# A minibinder on the helix and strands of Alba

The starting design is a helical minibinder of 67 residues that lies across a helix and the neighbouring strands of its target, the DNA/RNA-binding protein Alba from a Thermoprotei archaeon. All structures and outcomes here are computed predictions, untested by experiment.

Target sequence: MSAAIVRVGKKPVSRYINLCLVFFHSGYDVVRIRARGSRIPKAIEIAERVRKYFMRNVLIEKVEIGSDMITMHGGIPRRISTIIITLRRGE

Starting binder sequence: DEISEEDLKEVKKYIKENPGTEFSKLLKKYVEKLEKGEVDYELLKQLAIVILREGGPEMLKILKKVI

Structure prediction before any mutation:
């Protein structure tokens, strides 16, 4: 089964935690949590709380940090940091 | 984009109050590069990994100030 994707936005952390849990209980073995810029700490919090408080059999399989080039209204490209945290359900 | 003077002071206070922890050592290097206008993505990754392994609302709060 392919990985489920959770794109972190403005909703509370609890909603994204619940979304991860729904994906795992629906049969996904892997959930990838993605965030950009100021939302990177939020992605870290979601992953930490899923593993620590809700599903102790979930592993942090991979952490990827990078950047994207984005062009804001008005034209000068800027780099924005990105994160992907890959959670894998264990046994 | 830019760390505020207030946030920078709080981050430096945290580093001073938590000398010798893995997070604080990485954070110091990361902030030194930020002060030179450089975002070190490998250091940011290592900061994220420490928080994920050890947990802690204080480390997350500090990370929010430097991002």

The binder's third helix sets Tyr41, Leu44, Lys45 and Ile49 along the target strand bearing Val63 and Ile65. Binder Ala48 and Ile51 meet Ile44 of the target helix, and binder Leu52 reaches between helix and strands. From the binder's fourth helix and tail, Leu60, Leu63, Lys64 and Ile67 gather around target Pro41, while binder Asp1 forms a salt bridge with target Arg78.

Every swap is made in the binder, on the best design so far, called the baseline.

## The strand contact and the fourth helix

Consider serine 24 to alanine with tyrosine 41 to lysine. Ser24 has no lasting target contact, while Tyr41 rests on target Ile65, Ser67 and Ser81. The pair greatly improves predicted binding and becomes the baseline. Lys41 lies against target Ile65 and Gly66, and binder Ile67 trades target Ile40 for Ser38. Lysine may fit the strand more easily, or alanine may steady the binder's second helix; their effects cannot be separated.

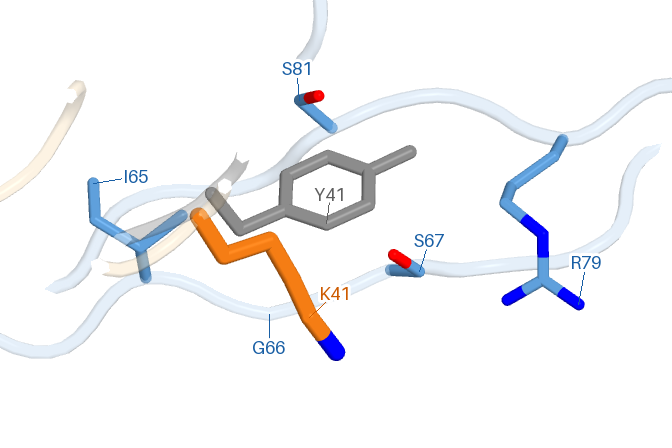
Tyrosine 41 to lysine, with the old side chain gray, the new one orange, and target Ile65, Gly66, Ser67, Arg79 and Ser81 blue. Only one of the repeated predictions is pictured each time, with dashes for its possible hydrogen bonds; the text follows the consensus of the predictions, so the two can differ.

The next design swaps lysine 41 to histidine and leucine 60 to serine. Lys41 touches target Ile65 and Gly66, and Leu60 covers target Pro41, Ile44 and Glu45. For this pair, the model expects binding to fall, so the baseline stays. His41 adds contact with target Ser67 and a hydrogen bond to target Ser81, but Ser60 only grazes target Pro41, and binder Leu63 loses that proline. The lost nonpolar packing probably outweighs the new bond.

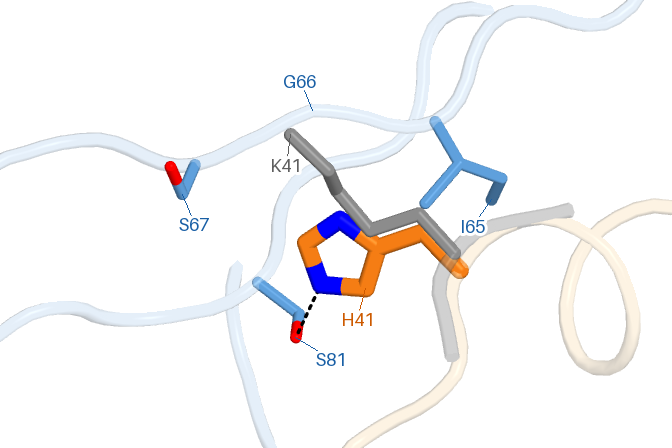
Lysine 41 to histidine, beside target Ile65, Gly66, Ser67 and Ser81.

Leucine 60 to alanine and isoleucine 67 to alanine both alter side chains on target Pro41, with Ile67 also reaching target Ser38. Computed against the baseline, the outcome is strongly negative for binding. No reliable bound arrangement emerges, perhaps because methyl groups are too short to cover the proline ring.

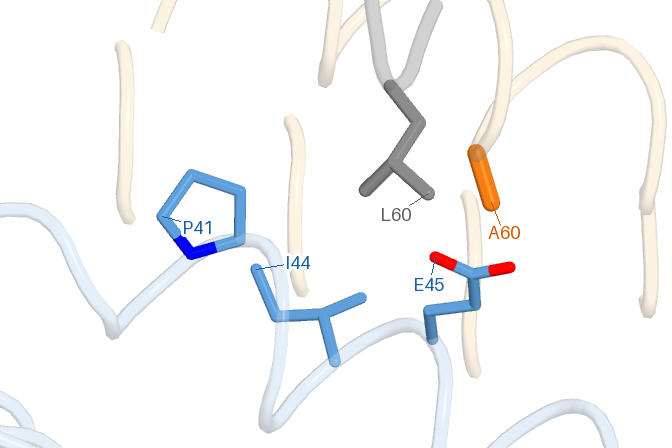
Leucine 60 to alanine, facing target Pro41, Ile44 and Glu45.

Another design combines aspartate 1 to glutamate, lysine 41 to glutamine, isoleucine 49 to tryptophan and leucine 63 to tyrosine. Asp1 has no stable partner in this baseline; Lys41 meets target Ile65 and Gly66, Ile49 target Val63, and Leu63 target Pro41. The model says these swaps greatly weaken the interface. It cannot place the binder with confidence, and the two aromatic rings may crowd sites that suit smaller side chains.

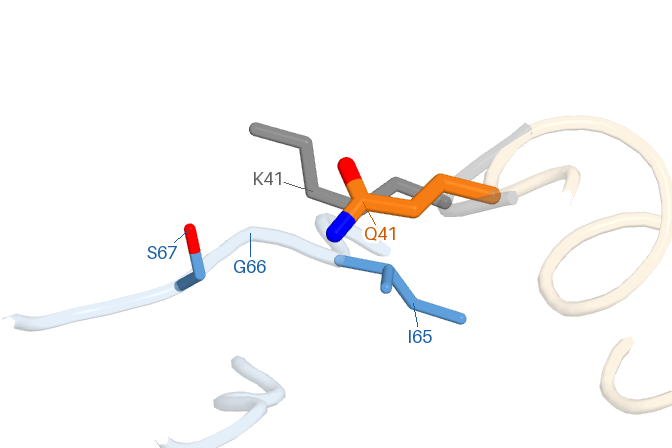
Lysine 41 to glutamine, beside target Ile65, Gly66 and Ser67.

## The groove between helix and strands

Lysine 45 to methionine comes with leucine 52 to valine, leucine 60 to isoleucine and lysine 64 to methionine. Leu52 sits among target Ile44, Ala47, Glu48, Ile60 and Ile85, with a backbone hydrogen bond to target Arg51. Lys45 lies on target Val63 and Ile65, and Leu60 and Lys64 share target Pro41. The set is predicted to be highly unfavorable for binding, and its position on the target is uncertain. Valine and isoleucine branch next to the backbone, so they may fail to reproduce leucine's fit.

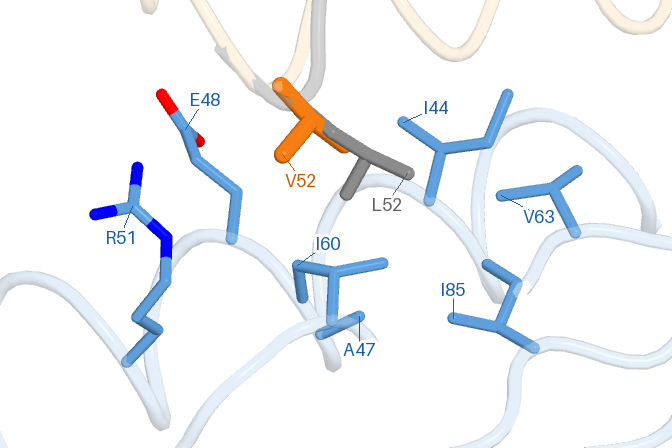
Leucine 52 to valine, overlaid on the baseline pose among target Ile44, Ala47, Glu48, Ile60 and Ile85.

Consider leucine 52 to serine, in that groove, with leucine 60 to phenylalanine, over target Pro41, Ile44 and Glu45. Predicted binding worsens sharply, and no dependable pose remains. Serine would leave the nonpolar groove largely empty, and phenylalanine may be too broad for the helix contact.

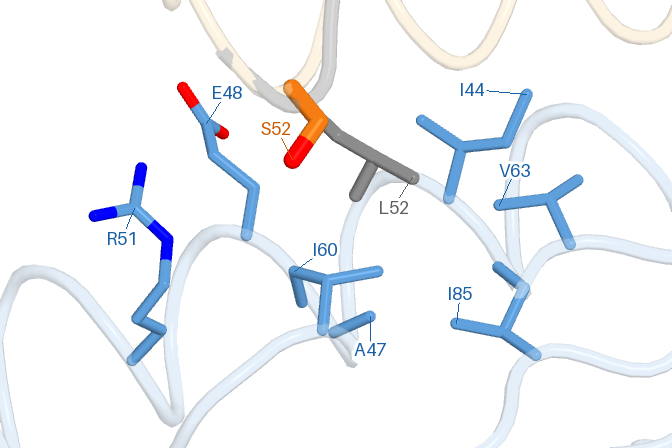
Leucine 52 to serine, overlaid on the baseline pose among target Ile44, Ala47, Glu48, Ile60 and Ile85.

Alanine 48 to methionine changes a contact with target Ile44, and the accompanying isoleucine 67 to valine changes one with target Ser38 and Pro41. For this design, the model expects binding to fall steeply. The new contacts are unresolved, but a long side chain where alanine fits could hold the third helix away from the target.

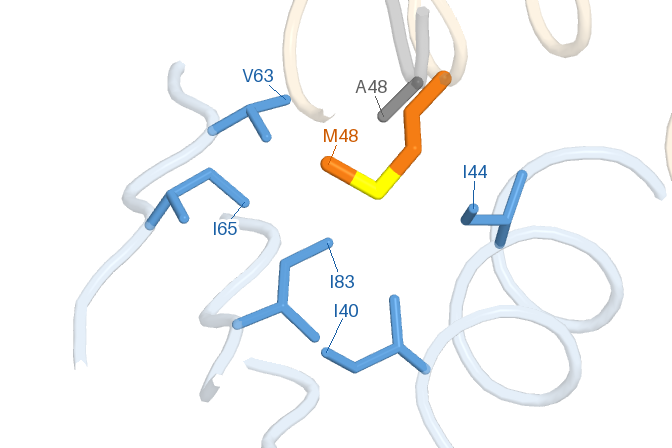
Alanine 48 to methionine, near target Ile40, Ile44, Val63, Ile65 and Ile83.

Glutamate 2 to asparagine, at a position without steady target contact, is paired with leucine 60 to serine on the target helix. Computed against the baseline, the result is heavily negative for binding, with no trustworthy placement. Both designs carrying Ser60 lose ground, which points to the missing leucine, although neither tests that swap alone.

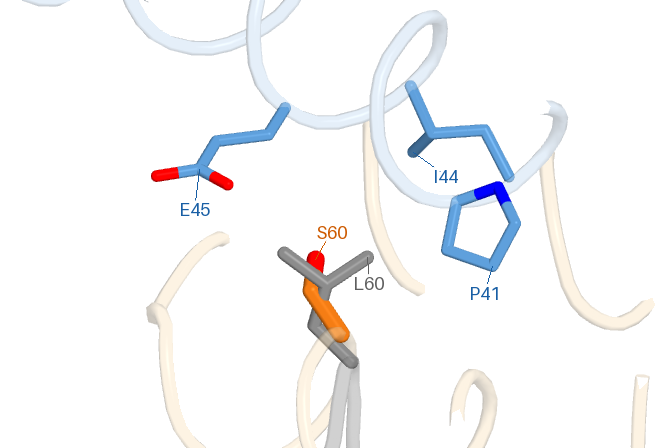
Leucine 60 to serine, facing target Pro41, Ile44 and Glu45.

The next design joins aspartate 1 to glutamate, leucine 44 to methionine, lysine 45 to methionine and leucine 63 to asparagine. Asp1 lacks a steady contact, Leu44 and Lys45 share target Ile65, and Leu63 touches target Pro41. The model says the interface weakens severely, and it settles on no clear pose. A polar amide may be a poor partner for proline, though the other swaps could contribute.

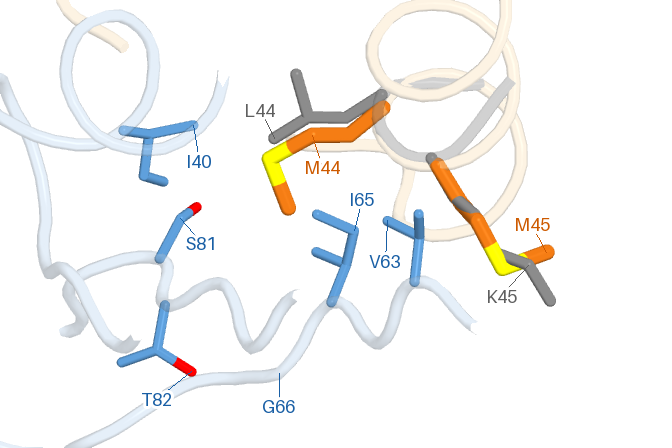
Leucine 44 and lysine 45 to methionine, overlaid on the baseline pose near target Ile40, Val63, Ile65 and Ser81.

Lysine 45 to tyrosine and leucine 52 to phenylalanine replace the side chains on target Val63 and Ile65 and in the groove, respectively. The pair is strongly unfavorable for predicted binding. The binder cannot be placed reliably; plausibly, a flat, rigid ring does not fit the space that leucine fills.

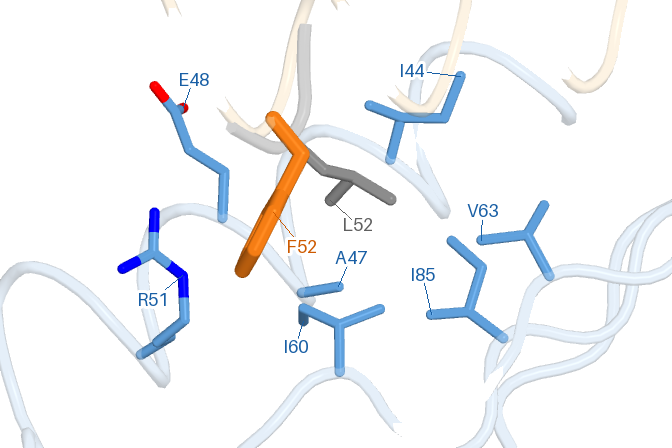
Leucine 52 to phenylalanine, overlaid on the baseline pose among target Ile44, Ala47, Glu48, Ile60 and Ile85.

## The face of the target helix

Consider valine 39 to leucine with leucine 60 to methionine. Val39 just brushes target Ser81, while Leu60 covers target Pro41, Ile44 and Glu45. Modelled binding becomes much worse. Both new residues keep those contacts, and binder Lys41 gains a hydrogen bond to target Ser67. However, binder Gly56 loses its backbone hydrogen bond to target Glu48, and binder Ile67 leaves target Ser38. These small shifts do not readily explain so large a loss.

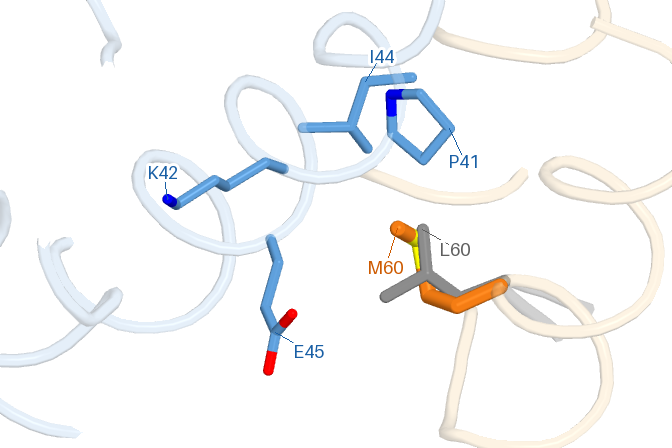
Leucine 60 to methionine, facing target Pro41, Lys42, Ile44 and Glu45.

Glutamate 2 to lysine accompanies isoleucine 67 to valine. Glu2 makes no lasting contact, and Ile67 touches target Ser38 and Pro41. For this pair, the model expects binding to rise, and both swaps enter the baseline. Val67 rests on target Ile40 and Pro41, while Lys2 finds no steady partner. The more nonpolar tail contact may help, as may the altered charge. Valine's success here also suggests that Met48 caused the loss when those two appeared together.

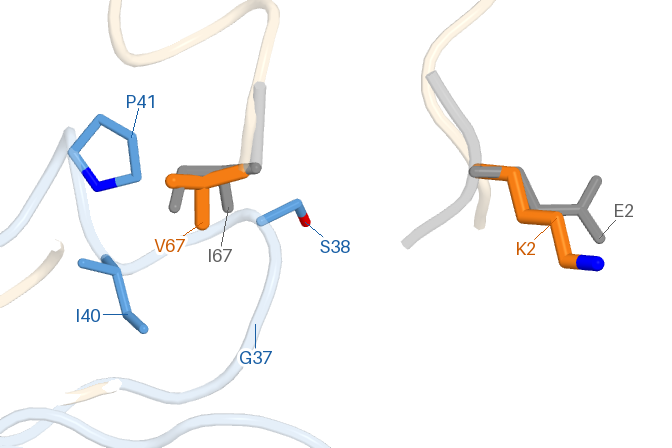
Isoleucine 67 to valine and glutamate 2 to lysine, shown with target Gly37, Ser38, Ile40 and Pro41.

On this baseline come leucine 44 to methionine, alanine 48 to methionine, leucine 60 to arginine and lysine 64 to glutamine. Leu44 touches target Ile65, and Ala48 and Leu60 share target Ile44. Lys64 rests on target Pro41 and here forms a salt bridge with target Glu45. The computed comparison is sharply negative for binding and yields no credible pose. Crowding at position 48, charge on a largely nonpolar patch and loss of the salt bridge are all possible causes.

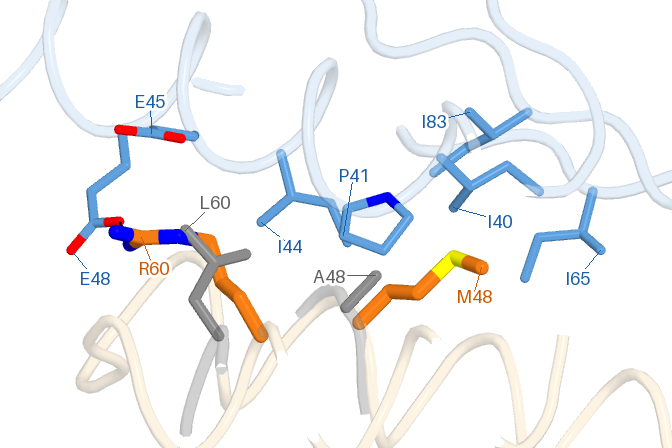
Leucine 60 to arginine and alanine 48 to methionine, near target Ile40, Pro41, Ile44, Glu45 and Glu48.

Another design takes leucine 44 to glycine, alanine 48 to phenylalanine, isoleucine 51 to leucine and lysine 64 to aspartate. Leu44 meets target Ile65, Ala48 and Ile51 meet target Ile44, and Lys64 pairs with target Glu45. The model says the interface becomes far weaker, leaving its geometry in doubt. Glycine may loosen the helix, phenylalanine may obstruct close approach, and aspartate could repel the glutamate.

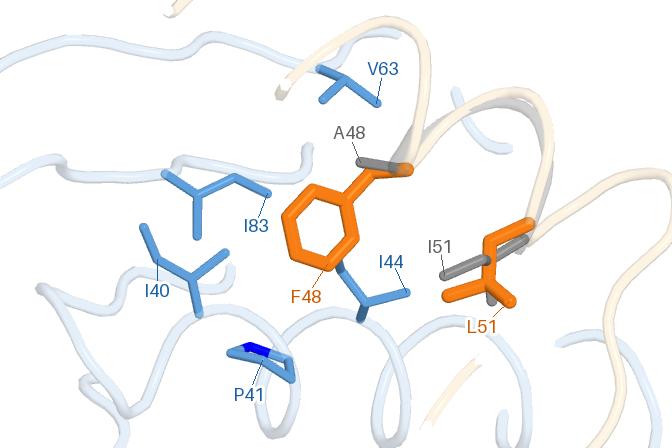
Alanine 48 to phenylalanine and isoleucine 51 to leucine, overlaid on the baseline pose near target Ile40, Pro41, Ile44, Val63 and Ile83.

## Along the binder's third helix

Lysine 41 to histidine now comes with proline 57 to lysine, methionine 59 to lysine and lysine 61 to asparagine. Of the old residues, only Lys41 touches the target steadily, at its Ile65 and Gly66. The set is favorable for predicted binding and becomes the baseline. His41 keeps those contacts, adds target Ser67 and hydrogen bonds to target Ser81. The other new residues make no steady contact, and binder Gly56 loses its bond to target Glu48. Histidine's compact polar ring may suit these serines, this time with binder Leu60 intact, but the fourth-helix swaps could also contribute.

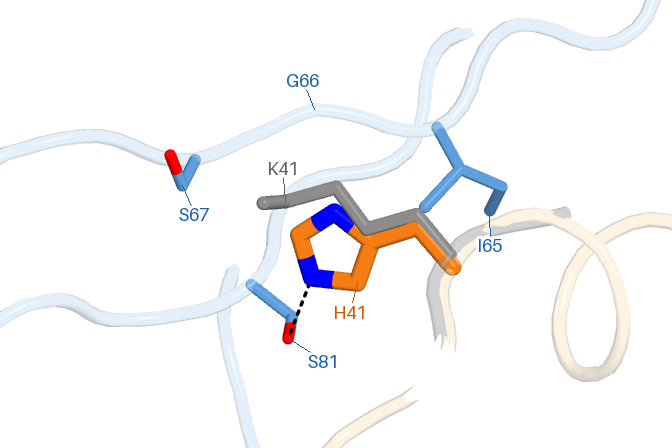
Lysine 41 to histidine, against target Ile65, Gly66, Ser67 and Ser81.

Consider alanine 48 to methionine, arginine 53 to lysine, leucine 60 to phenylalanine and lysine 64 to leucine. Ala48 and Leu60 share target Ile44, Arg53 skims target Arg51, and Lys64 touches target Pro41. Expected binding worsens greatly, with no convincing placement. Added bulk at positions 48 and 60 again seems a likely obstacle.

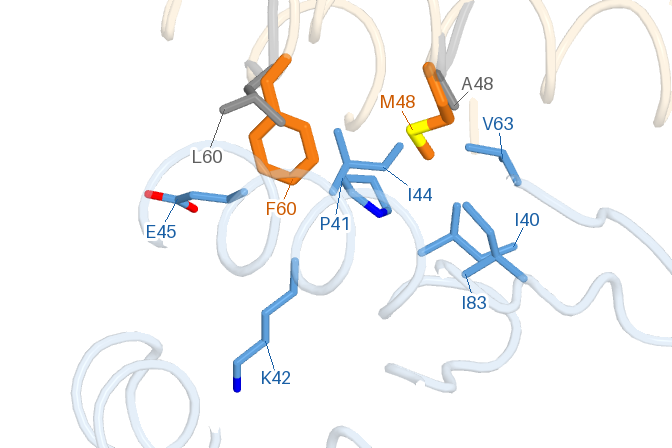
Leucine 60 to phenylalanine and alanine 48 to methionine, overlaid on the baseline pose near target Ile40, Pro41, Ile44 and Glu45.

Isoleucine 49 to leucine is combined with isoleucine 51 to glutamate, leucine 52 to glutamate and valine 67 to alanine. The old residues touch, in order, target Val63, target Ile44, the groove, and target Ile40 and Pro41. For these swaps, the model expects binding to fall a long way, and it offers no firm pose. Burying carboxylates among isoleucines would cost them their surrounding water, a probable reason for the loss.

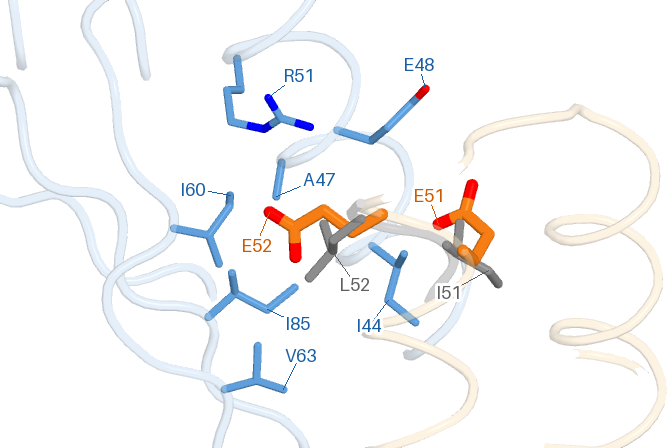
Leucine 52 and isoleucine 51 to glutamate, overlaid on the baseline pose among target Ile44, Glu48, Arg51, Ile60 and Ile85.

Lysine 45 to phenylalanine and isoleucine 49 to aspartate alter residues that share target Val63, with Lys45 also on target Ile65. Computed against the baseline, the outcome is strongly negative for binding. Phe45 keeps the lysine's contacts, but Asp49 has no steady partner, and binder Leu52 loses target Ala47 and Ile85. Aspartate probably gives up the nonpolar strand contact and unsettles the nearby groove, though phenylalanine may share the blame.

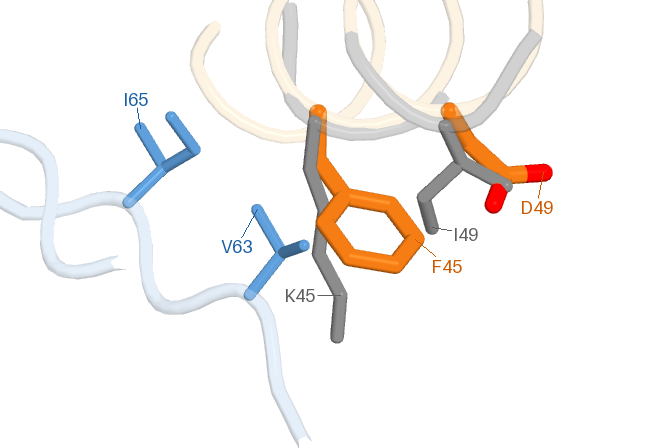
Lysine 45 to phenylalanine and isoleucine 49 to aspartate, beside target Val63 and Ile65.

## The whole interface

The best design carries serine 24 to alanine, glutamate 2 to lysine, isoleucine 67 to valine, tyrosine 41 to histidine by way of lysine, proline 57 to lysine, methionine 59 to lysine and lysine 61 to asparagine. Its interface is modelled with confidence, and its predicted binding is far better than that of the start.

Final binder sequence: DKISEEDLKEVKKYIKENPGTEFAKLLKKYVEKLEKGEVDHELLKQLAIVILREGGKEKLNILKKVV

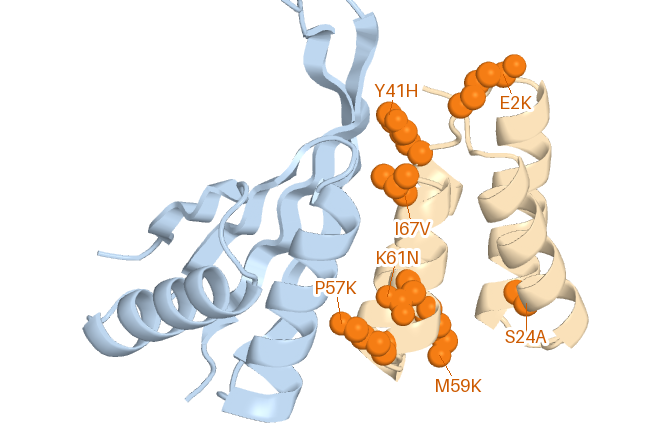
The final complex, with the target pale blue, the binder pale orange and the side chains that differ from the start as orange spheres.

The predictions favor a closely fitted aliphatic core: binder Leu52 in the groove, Leu60 over target Pro41 and Ile44, and a small Ala48 beside that isoleucine. Around it, they favor keeping binder Leu44, Lys45 and Ile49 on the strand, and Ile51, Leu63 and Lys64 on the target helix. The predicted gains come from the margins and from outside the interface, in designs with histidine at binder position 41 near the target's serines, or lysine before it, and valine at 67 against target Ile40 and Pro41.

The predictions disfavor designs that enlarge binder position 48, put polar or charged groups on the nonpolar patch, or replace Leu52 or Leu60, even with other nonpolar residues. Because every design changes several residues, these preferences are best supported where the same pattern recurs, at binder positions 48, 52 and 60.